A proline stands out at this site: it sits in a helix of the target, and side chains from the binder's first helix gather around it. The target is a butirosin biosynthesis protein H N-terminal domain-containing protein from Alphaproteobacteria, and the binder is a 63-residue minibinder. All structures and binding changes here are computed, with nothing measured in the lab.

Target sequence: MTAPITFHDGYWYCYANATAMLLGAHGEDVAPQRIEVLSGVGLGAFIAEDGLPFFSGLAGTPDAGISCALAVLGFAIAEHATEAPDPVPFDWLAATVRTSPVVIGPLDMQFLSYNPGRPSVAGVDHYVLVSAIEGDQAVIYDPAGFAEMLISRADLAQAWRADAIVYKRGHFRAWSHPRRIAMPTRAAIEAQAWRNFKGLHAEAARLAAASGRLVDERALAWLARQVGRDALSPAQSAHLLHFALPLGVKRALDFARFFAASNPGLAQSKRRQAALFGRCHSHLMQRDRSAAADQLGHLAALEVQIREEIGAHEVQAPGG

Starting binder: MSLKGNPLYHVFVVEEMYEQLKGDPDEAARKADELGKEAEKLPPEVRERFKREAERLKRLARR

Modelled complex:
């Protein structure tokens, strides 16, 4: 029925890696970084309520991003979610997994009991592939580096309930049974990606206006001021150095590759973005706050430029 | 997703704490004592790395 799972692991892009494993089980070889770009999660910046800076979009969430990327690539996908936060749909999962592995998430990572390094705090979102149900346990392929793991029904219920993960759409969300319904050309894929990116920028602006949250150039300008004033906490600094900046570089390079054929100018803007993230990281490691803050100021200006370039891009009418 | 999902999260935070306390040996000493008490609450696979960083902080206090 399905092919053996090709394990995709990588600390970054858990949702894209899980989706790549699902597609691979159905004979579709799609690189996780392409799924990541098409998800739109990496477009933008924001400051979280706890003060942590993220170089991703306020509107670009992983769960909507999986659905979006699959549609752009020409797949119909079975999505399941419940309206209520209980009970866990374990019988549904057991039935579904007989004919397709299942991507599930967001999960609250603290409850993933097979992971000896799992966080001790609520709200770290994660995505995995369920490959089988064995009695009261699920067999998991986890992009964090754990394949063929067992998790009990009880622990899975706690993880998948994900009460602290506010971006989720409904409860117990799952993706299964991808079916190729179209073979869009590269041009058609890119055209739909452009429409989606414009929509994500518009939605992030709406959310920021409604909430007062700092997004995009305002988030980057605020961060530049904190760095220049030596005002980062150890947690904020560690987050920048070990998570946000390296991921920002990776995302920018992946986007640059995506644009290279269709929009070399925007691809160059994204490569400049990657370089600025890398220089900011290097300056922070050298404890040169003034130089790091300067790079963040350039990043704020570049964010406006990239958003305007995406917004000005002429998009072909949809072919379907 | 955030750094908090990385099993080395606490080690990375202490590393940045060390850099911020280089100019304040009294606070470094106090914080090192706090971290020594907290190490046993950490997962075993990170505990030894955490202890090494806490010891670096102690050495800063003694310079």
């Amino acid at each position: 029925m399905t092919a053996p799972i090709t394990f995709h692991d990588g600390y970054w892009y858990c949702y894209a890696n899980a989706t790549a494993m699902l597609l691979g089980a159905h004979g579709e070889d799609v690189a996780p970084q392409r799924i990541e770009v098409l998800s739109g999660v990496g477009l933008g910046a924001f400051i979280a309520e706890d003060g942590l800076p993220f170089f991703s979009g306020l509107a670009g969430t992983p769960d909507a991003g999986i659905s979006c990327a699959l549609a752009v690539l020409g797949f119909a996908i079975a999505e399941h979610a419940t309206e209520a936060p209980d009970p866990v749909p374990f019988d549904w999962l057991a039935a579904t997994v007989r004919t397709s592995p299942v991507v599930i998430g967001p999960l609250d990572m603290q409850f993933l009991s097979y992971n000896p390094g799992r966080p001790s705090v609520a709200g770290v979102d994660h995505y995995v592939l369920v490959s089988a149900i064995e009695g009261d346990q699920a067999v998991i392929y986890d992009p964090a580096g754990f394949a063929e793991m067992l998790i009990s029904r009880a622990d899975l219920a706690q993880a998948w309930r994900a009460d602290a993960i506010v971006y989720k759409r409904g409860h117990f969300r799952a993706w299964s049974h991808p079916r190729r319904i179209a073979m869009p050309t590269r041009a058609a894929i890119e055209a739909q990606a452009w429409r989606n990116f414009k929509g994500l920028h518009a939605e992030a602006a709406r959310l920021a206006a409604a909430s007062g949250r700092l997004v995009d150039e305002r988030a980057l300008a605020w961060l530049a001021r904190q760095v220049g004033r030596d005002a980062l906490s150890p947690a904020q600094s560690a987050h920048l150095l070990h998570f946000a900046l390296p991921l920002g570089v990776k995302r920018a390079l992946d986007f640059a590759r995506f644009f290279a054929a269709s929009n070399p100018g925007l691809a160059q803007s994204k490569r400049r973005q990657a370089a600025l993230f890398g220089r900011c990281h290097s300056h922070l490691m050298q404890r040169d706050r003034s130089a790091a803050a300067d790079q963040l100021g350039h990043l704020a200006a570049l964010e406006v430029q990239i958003r305007e370039e995406i917004g000005a891009h002429e998009v072909q009418a949809p072919g379907g | 997703m955030s750094l908090k999902g990385n099993p080395l999260y606490h080690v990375f935070v202490v590393e940045e704490m060390y850099e911020q306390l280089k100019g304040d040996p009294d606070e470094a000493a106090r914080k090192a004592d706090e971290l020594g008490k907290e190490a046993e609450k950490l997962p075993p696979e990170v505990r030894e790395r955490f202890k090494r960083e806490a010891e670096r902080l102690k050495r800063l206090a003694r310079r």

That proline is the target's P234. Binder helix 1 lies against it and also reaches the target's H242 and R287. The binder's N-terminal loop meets the target's H239, H242 and F243, along with F54 in a strand and D125 in a loop.

Step 1 is L3F. Binder L3, in the N-terminal loop, rests against the target's A238, H239, H242 and F243. The variant is predicted to bind less strongly than the running best, which is still the starting design. It has no reliable pose from which to read new contacts, but a rigid aromatic ring may fit this spot less easily than leucine does. L3 stays.

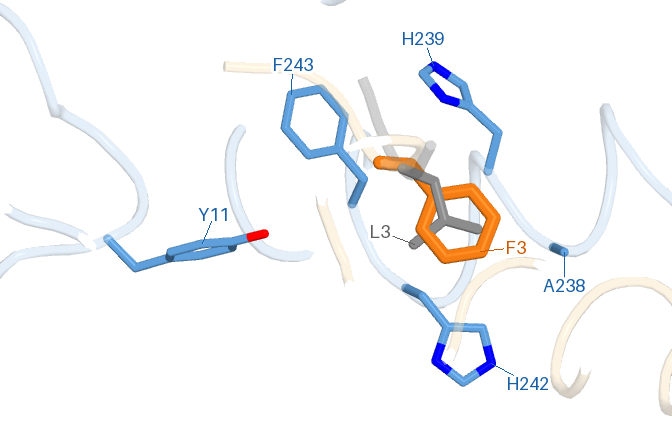
Binder mutation L3F, with the old side chain in gray, the new one in orange, and target Y11, A238, H239, H242 and F243 in blue. Only one of the repeated predictions is pictured each time, with dashes for its possible hydrogen bonds; the text counts only contacts that most of the models share.

Step 2 is L3F/F12A/Q20R. Besides the same leucine, it replaces two helix 1 residues: F12, which leans on target H242, and Q20, which touches target P234 and hydrogen bonds to the backbone of L232. The result is a large loss of predicted affinity, and the starting design stands. The binder cannot be placed with confidence. Since the drop exceeds that of L3F alone, one or both helix mutations probably add to the damage.

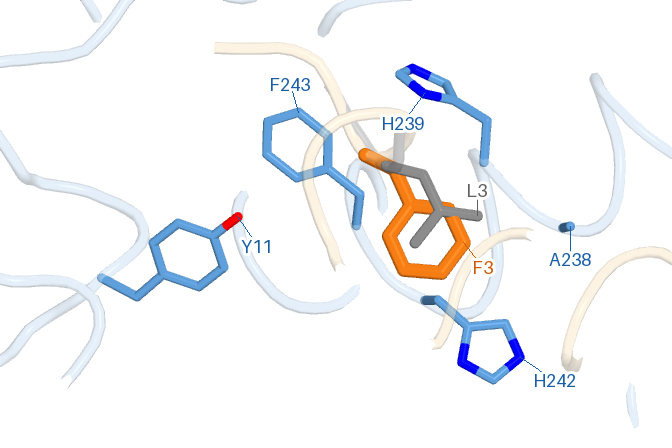
The L3F mutation of step 2, beside target Y11, A238, H239, H242 and F243.

Step 3 is E19Y, in binder helix 1, where the glutamate lies against target R287 and forms a salt bridge with it. Modelled affinity comes out higher than the running best's, so Y19 is carried forward. The tyrosine gives up the salt bridge but stays in contact with R287. Aromatic rings pair well with arginine's flat guanidinium group, and that may be worth more here than a charge pair competing with water.

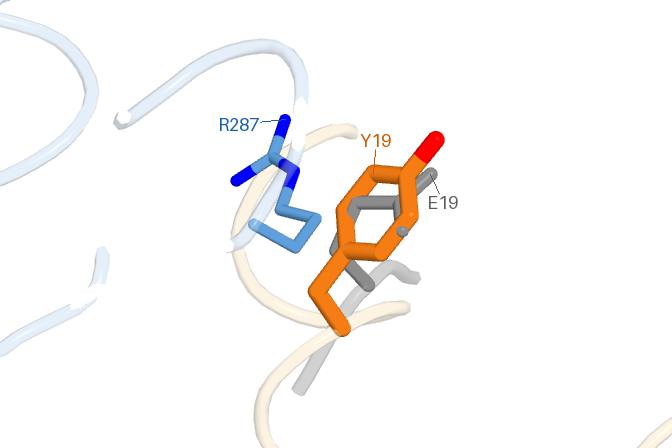
Binder mutation E19Y next to target R287.

Step 4 is A28V, at a binder helix 2 position with no consistent target contact. The binder's predicted hold on the target is stronger, and V28 is kept. Valine makes no steady contact either, although binder E16 recovers contacts seen in the starting design: a hydrogen bond to target S237 and packing against L241. Any benefit is presumably indirect, perhaps through how the binder's helices settle together.

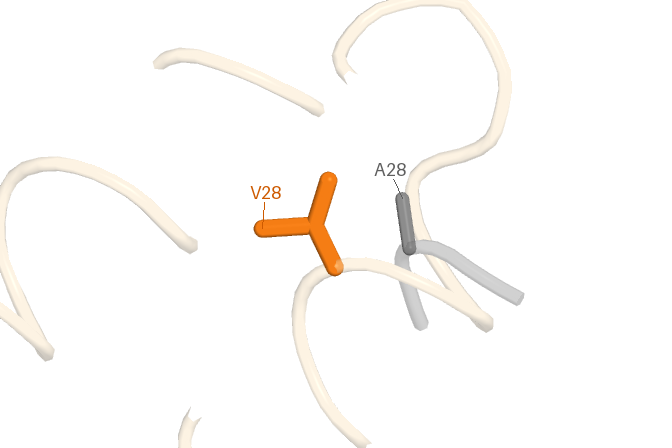
Binder mutation A28V, with no target residue near enough to draw.

Step 5 is L42T, in the loop between binder helices 2 and 3, where the leucine only grazes target S120. In the prediction this behaves as a badly compromised binder, and it is dropped. No dependable pose emerges, and so faint a contact does not explain the loss. The leucine may support the binder's own fold in a way that a smaller, more polar threonine cannot.

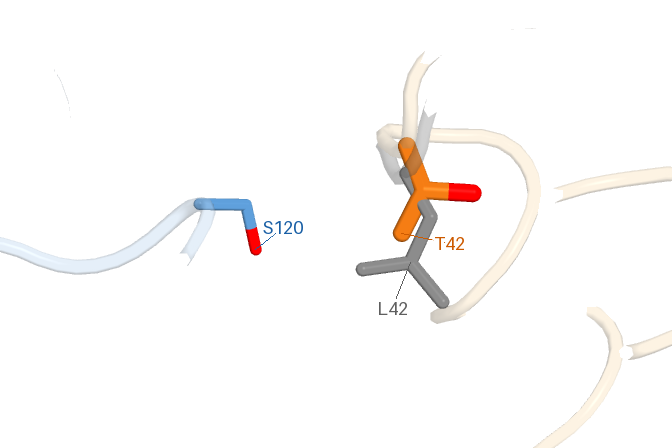
L42T laid onto the earlier design's pose, near target S120.

Step 6 is M1Y/L3E. Binder M1 nestles against the target's C14, H126 and F243 and makes a backbone hydrogen bond to D125, while binder L3 covers target A238, H239, H242 and F243. The variant is expected to bind far less strongly than the running best, so neither mutation is kept. Its placement is uncertain. Tyrosine may be too bulky to stand in for flexible methionine, or glutamate may be costly to bury where leucine sat, and this step cannot separate the two.

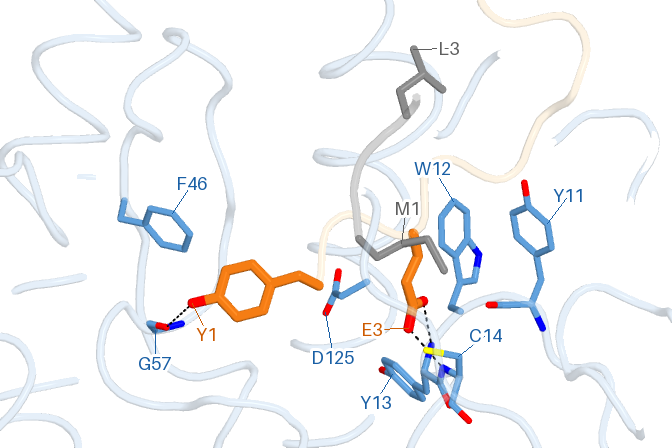
M1Y/L3E with target Y11, W12, Y13, C14, F46, G57 and D125.

Step 7 is L3Y/K4W. Binder L3 has the same partners as before, and its loop neighbour K4 lies against target V121. Predicted affinity falls steeply, leaving the running best as it was. There is no trustworthy pose to inspect. The result fits the idea from L3F that a ring is unwelcome at position 3, though exchanging a flexible lysine for tryptophan could also be responsible.

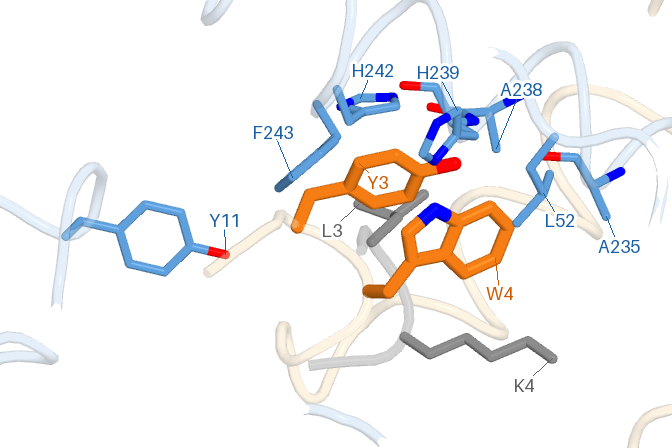
L3Y/K4W laid onto the earlier design's pose, with target Y11, L52, A235, A238, H239, H242 and F243.

Step 8 is P43D, in the loop before binder helix 3, where the proline touches target P116. Computed affinity is similar to the running best's, and P43 stays. The aspartate keeps the P116 contact and adds a salt bridge to target R118. The new charge pair may only just repay the cost of shedding water and losing proline's stiffness, a reminder that an extra contact need not improve a design.

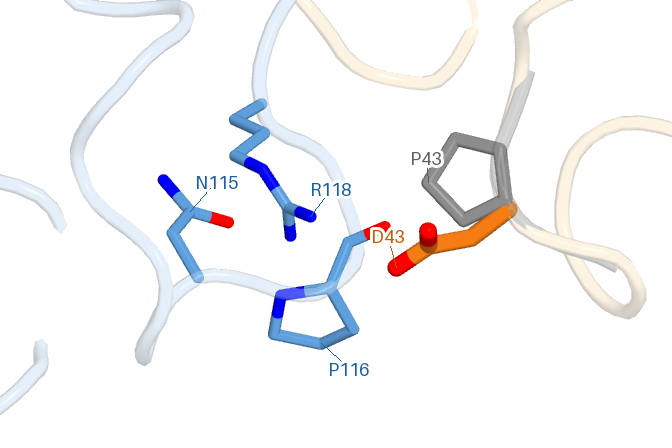
P43D alongside target N115, P116 and R118.

Step 9 is S2M/E16M. Binder S2 sits against target F54. Binder E16, in helix 1, contacts target P234, S237, A238 and L241, with a hydrogen bond to S237 and a salt bridge to R287. The modelled hold on the target is much weaker, and both mutations are discarded. No clear binding mode is found. Methionine cannot reproduce the glutamate's polar interactions, and it may also crowd the space that serine occupies, so either change could be at fault.

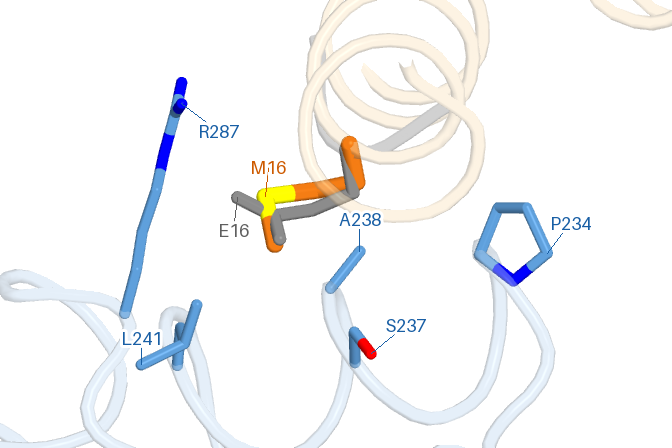
E16M among target P234, S237, A238, L241 and R287.

Step 10 is A32I, at another binder helix 2 alanine that has no lasting contact with the target. This variant is predicted to be a poorer binder, so A32 remains. Isoleucine makes no lasting contact either, which leaves the loss unexplained by the interface. A larger, branched side chain might disturb the binder's own packing at this position.

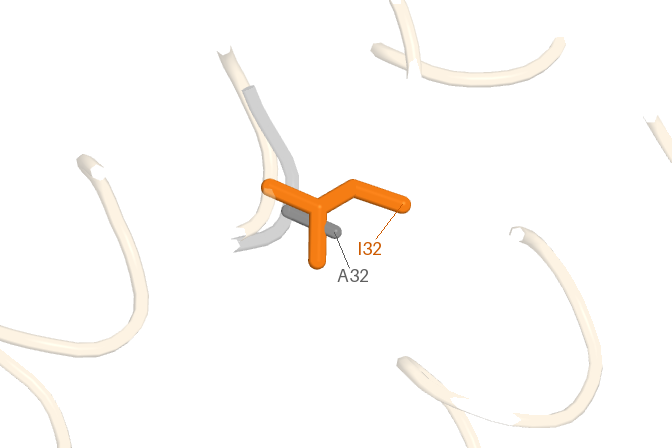
Binder mutation A32I, with no target residue close enough to show.

Step 11 is F12A on its own, removing the binder ring that lies against target H242. Predicted binding is far weaker than for the running best, and F12 is retained. The variant has no convincing pose, but this time the loss belongs to a single mutation. The ring probably provides important packing against the histidine and may also brace the binder itself. Its removal could well have contributed in step 2.

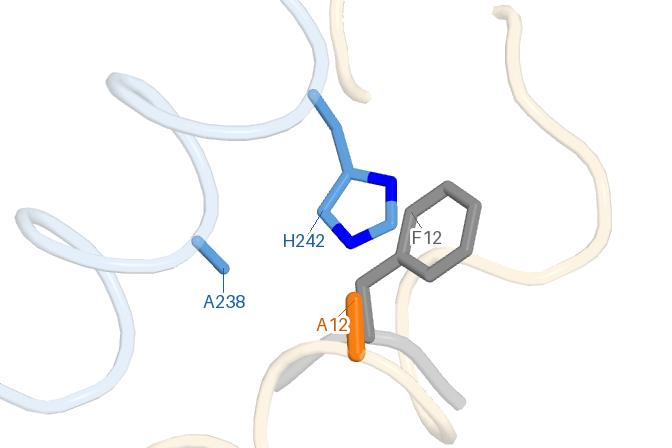
F12A facing target A238 and H242.

Step 12 is Q20K/L21Y, in binder helix 1. Q20 touches target P234 and hydrogen bonds to the L232 backbone, whereas L21 has no regular target partner. The pair brings a gain in predicted affinity and joins the running best. K20 preserves the glutamine's contacts and adds both a salt bridge to target D230 and a hydrogen bond to its backbone. Y21 just brushes P234, and binder E16 loses its hydrogen bond to target S237. Lysine's charged tip plausibly suits this acidic loop and its carbonyls, but the tyrosine may share the credit.

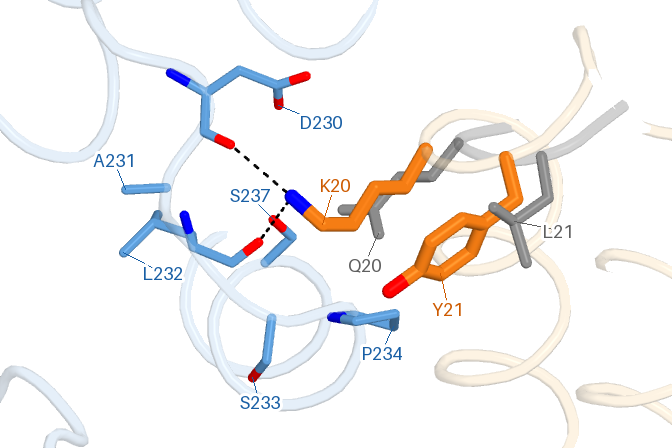
Q20K/L21Y with target D230, A231, L232, S233, P234 and S237.

Step 13 is L3V/K41S/V46L. Binder L3 still meets target A238, H239, H242 and F243. K41, in binder helix 2, skims target S120, and V46, in helix 3, has no stable target contact. Computed affinity is higher than the running best's, and all three mutations are carried forward. V3 packs only against A238 and H239 but gains a backbone hydrogen bond to H239. S41 still skims S120, L46 lightly touches target P116 and G117, and binder K4 regains the salt bridge to target D50 that it had at the start. A shorter residue at position 3 may let the loop settle closer, although none of these mutations is tested alone.

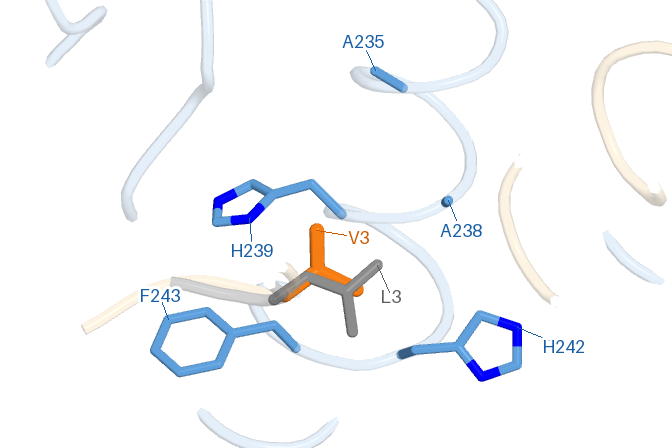
L3V against target A235, A238, H239, H242 and F243.

Step 14 is M1H/V3W. Binder M1 now contacts target Y11, H126 and F243, with its backbone hydrogen bond to D125, and V3 has the contacts just described. The binder's expected hold is much weaker, so the variant is set aside. H1 keeps the D125 bond but loses methionine's packing. W3 spreads over target A238, H239, H242 and F243 and hydrogen bonds to H239, while binder S2 comes away from target F54. The large ring may displace the loop, the lost methionine packing may be costly, or both.

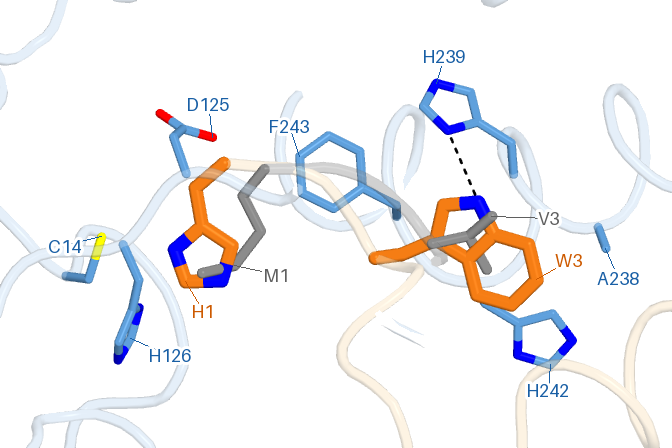
M1H/V3W with target C14, D125, H126, A238, H239, H242 and F243.

Step 15 is V13T/K20R/S41L. In the binder, V13 of helix 1 rests on target P234 and A235, K20 engages D230, L232 and P234, and S41 lies at the edge of S120. The variant is modelled as a severely compromised binder and is not adopted. T13 loses A235, R20 holds D230 but lets go of L232 and P234, and L41 meets target P119. The binder's N-terminal loop also rearranges: M1, V3 and N6 pick up target V124, H242 and Y11 respectively, while S2, K4 and P7 lose F54, D50 and G117. A looser fit around P234 is one plausible cause, but no single mutation can be blamed.

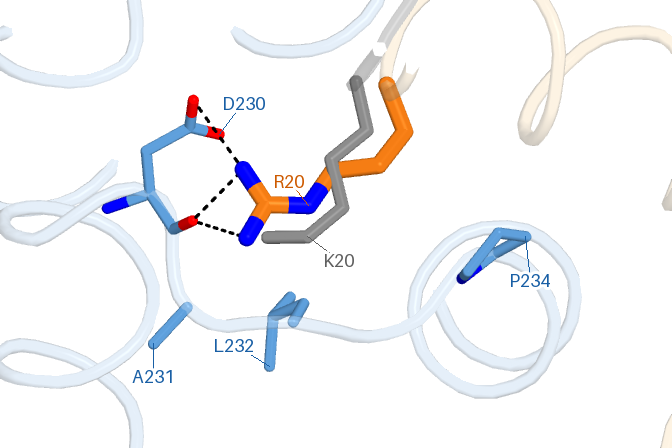
K20R near target D230, A231, L232 and P234.

The best design overall comes from step 13. It carries L3V/E19Y/Q20K/L21Y/A28V/K41S/V46L, has a confidently modelled interface, and is predicted to bind far better than the start.

Final binder: MSVKGNPLYHVFVVEEMYYKYKGDPDEVARKADELGKEAESLPPELRERFKREAERLKRLARR

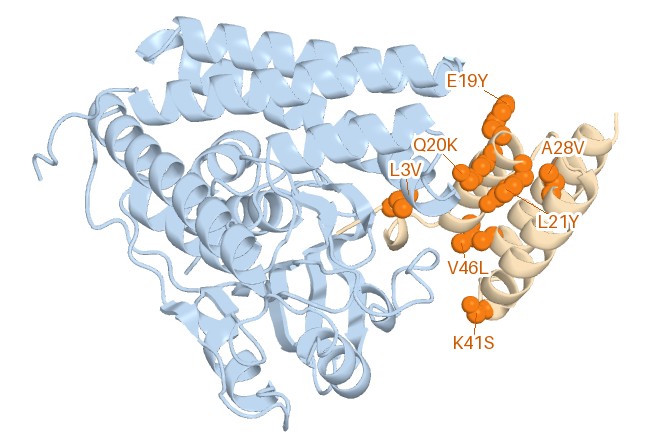
The whole final complex, with the target in pale blue, the binder in pale orange, and side chains that differ from the start as orange spheres.

The predictions favor a binder that holds this target with its N-terminal loop and helix 1 together. In the loop, that means methionine at position 1 against target Y11, H126 and F243, serine at 2 beside F54, a compact aliphatic residue at 3 against A238 and H239, and lysine at 4 near D50. In helix 1, they favor phenylalanine at 12 on target H242, nonpolar residues at 13 and 17 on P234, glutamate at 16 and tyrosine at 19 around R287, and lysine at 20 reaching D230 and L232. Of these preferences, only those at 3, 12 and 19 have support from single mutations, and the rest come from combined mutations or modelled contacts.

The predictions argue against an aromatic ring at binder position 3 and against cutting F12 back to alanine. They also call for care at binder positions with little or no target contact, favoring valine over alanine at 28, alanine over isoleucine at 32, and leucine over threonine at 42.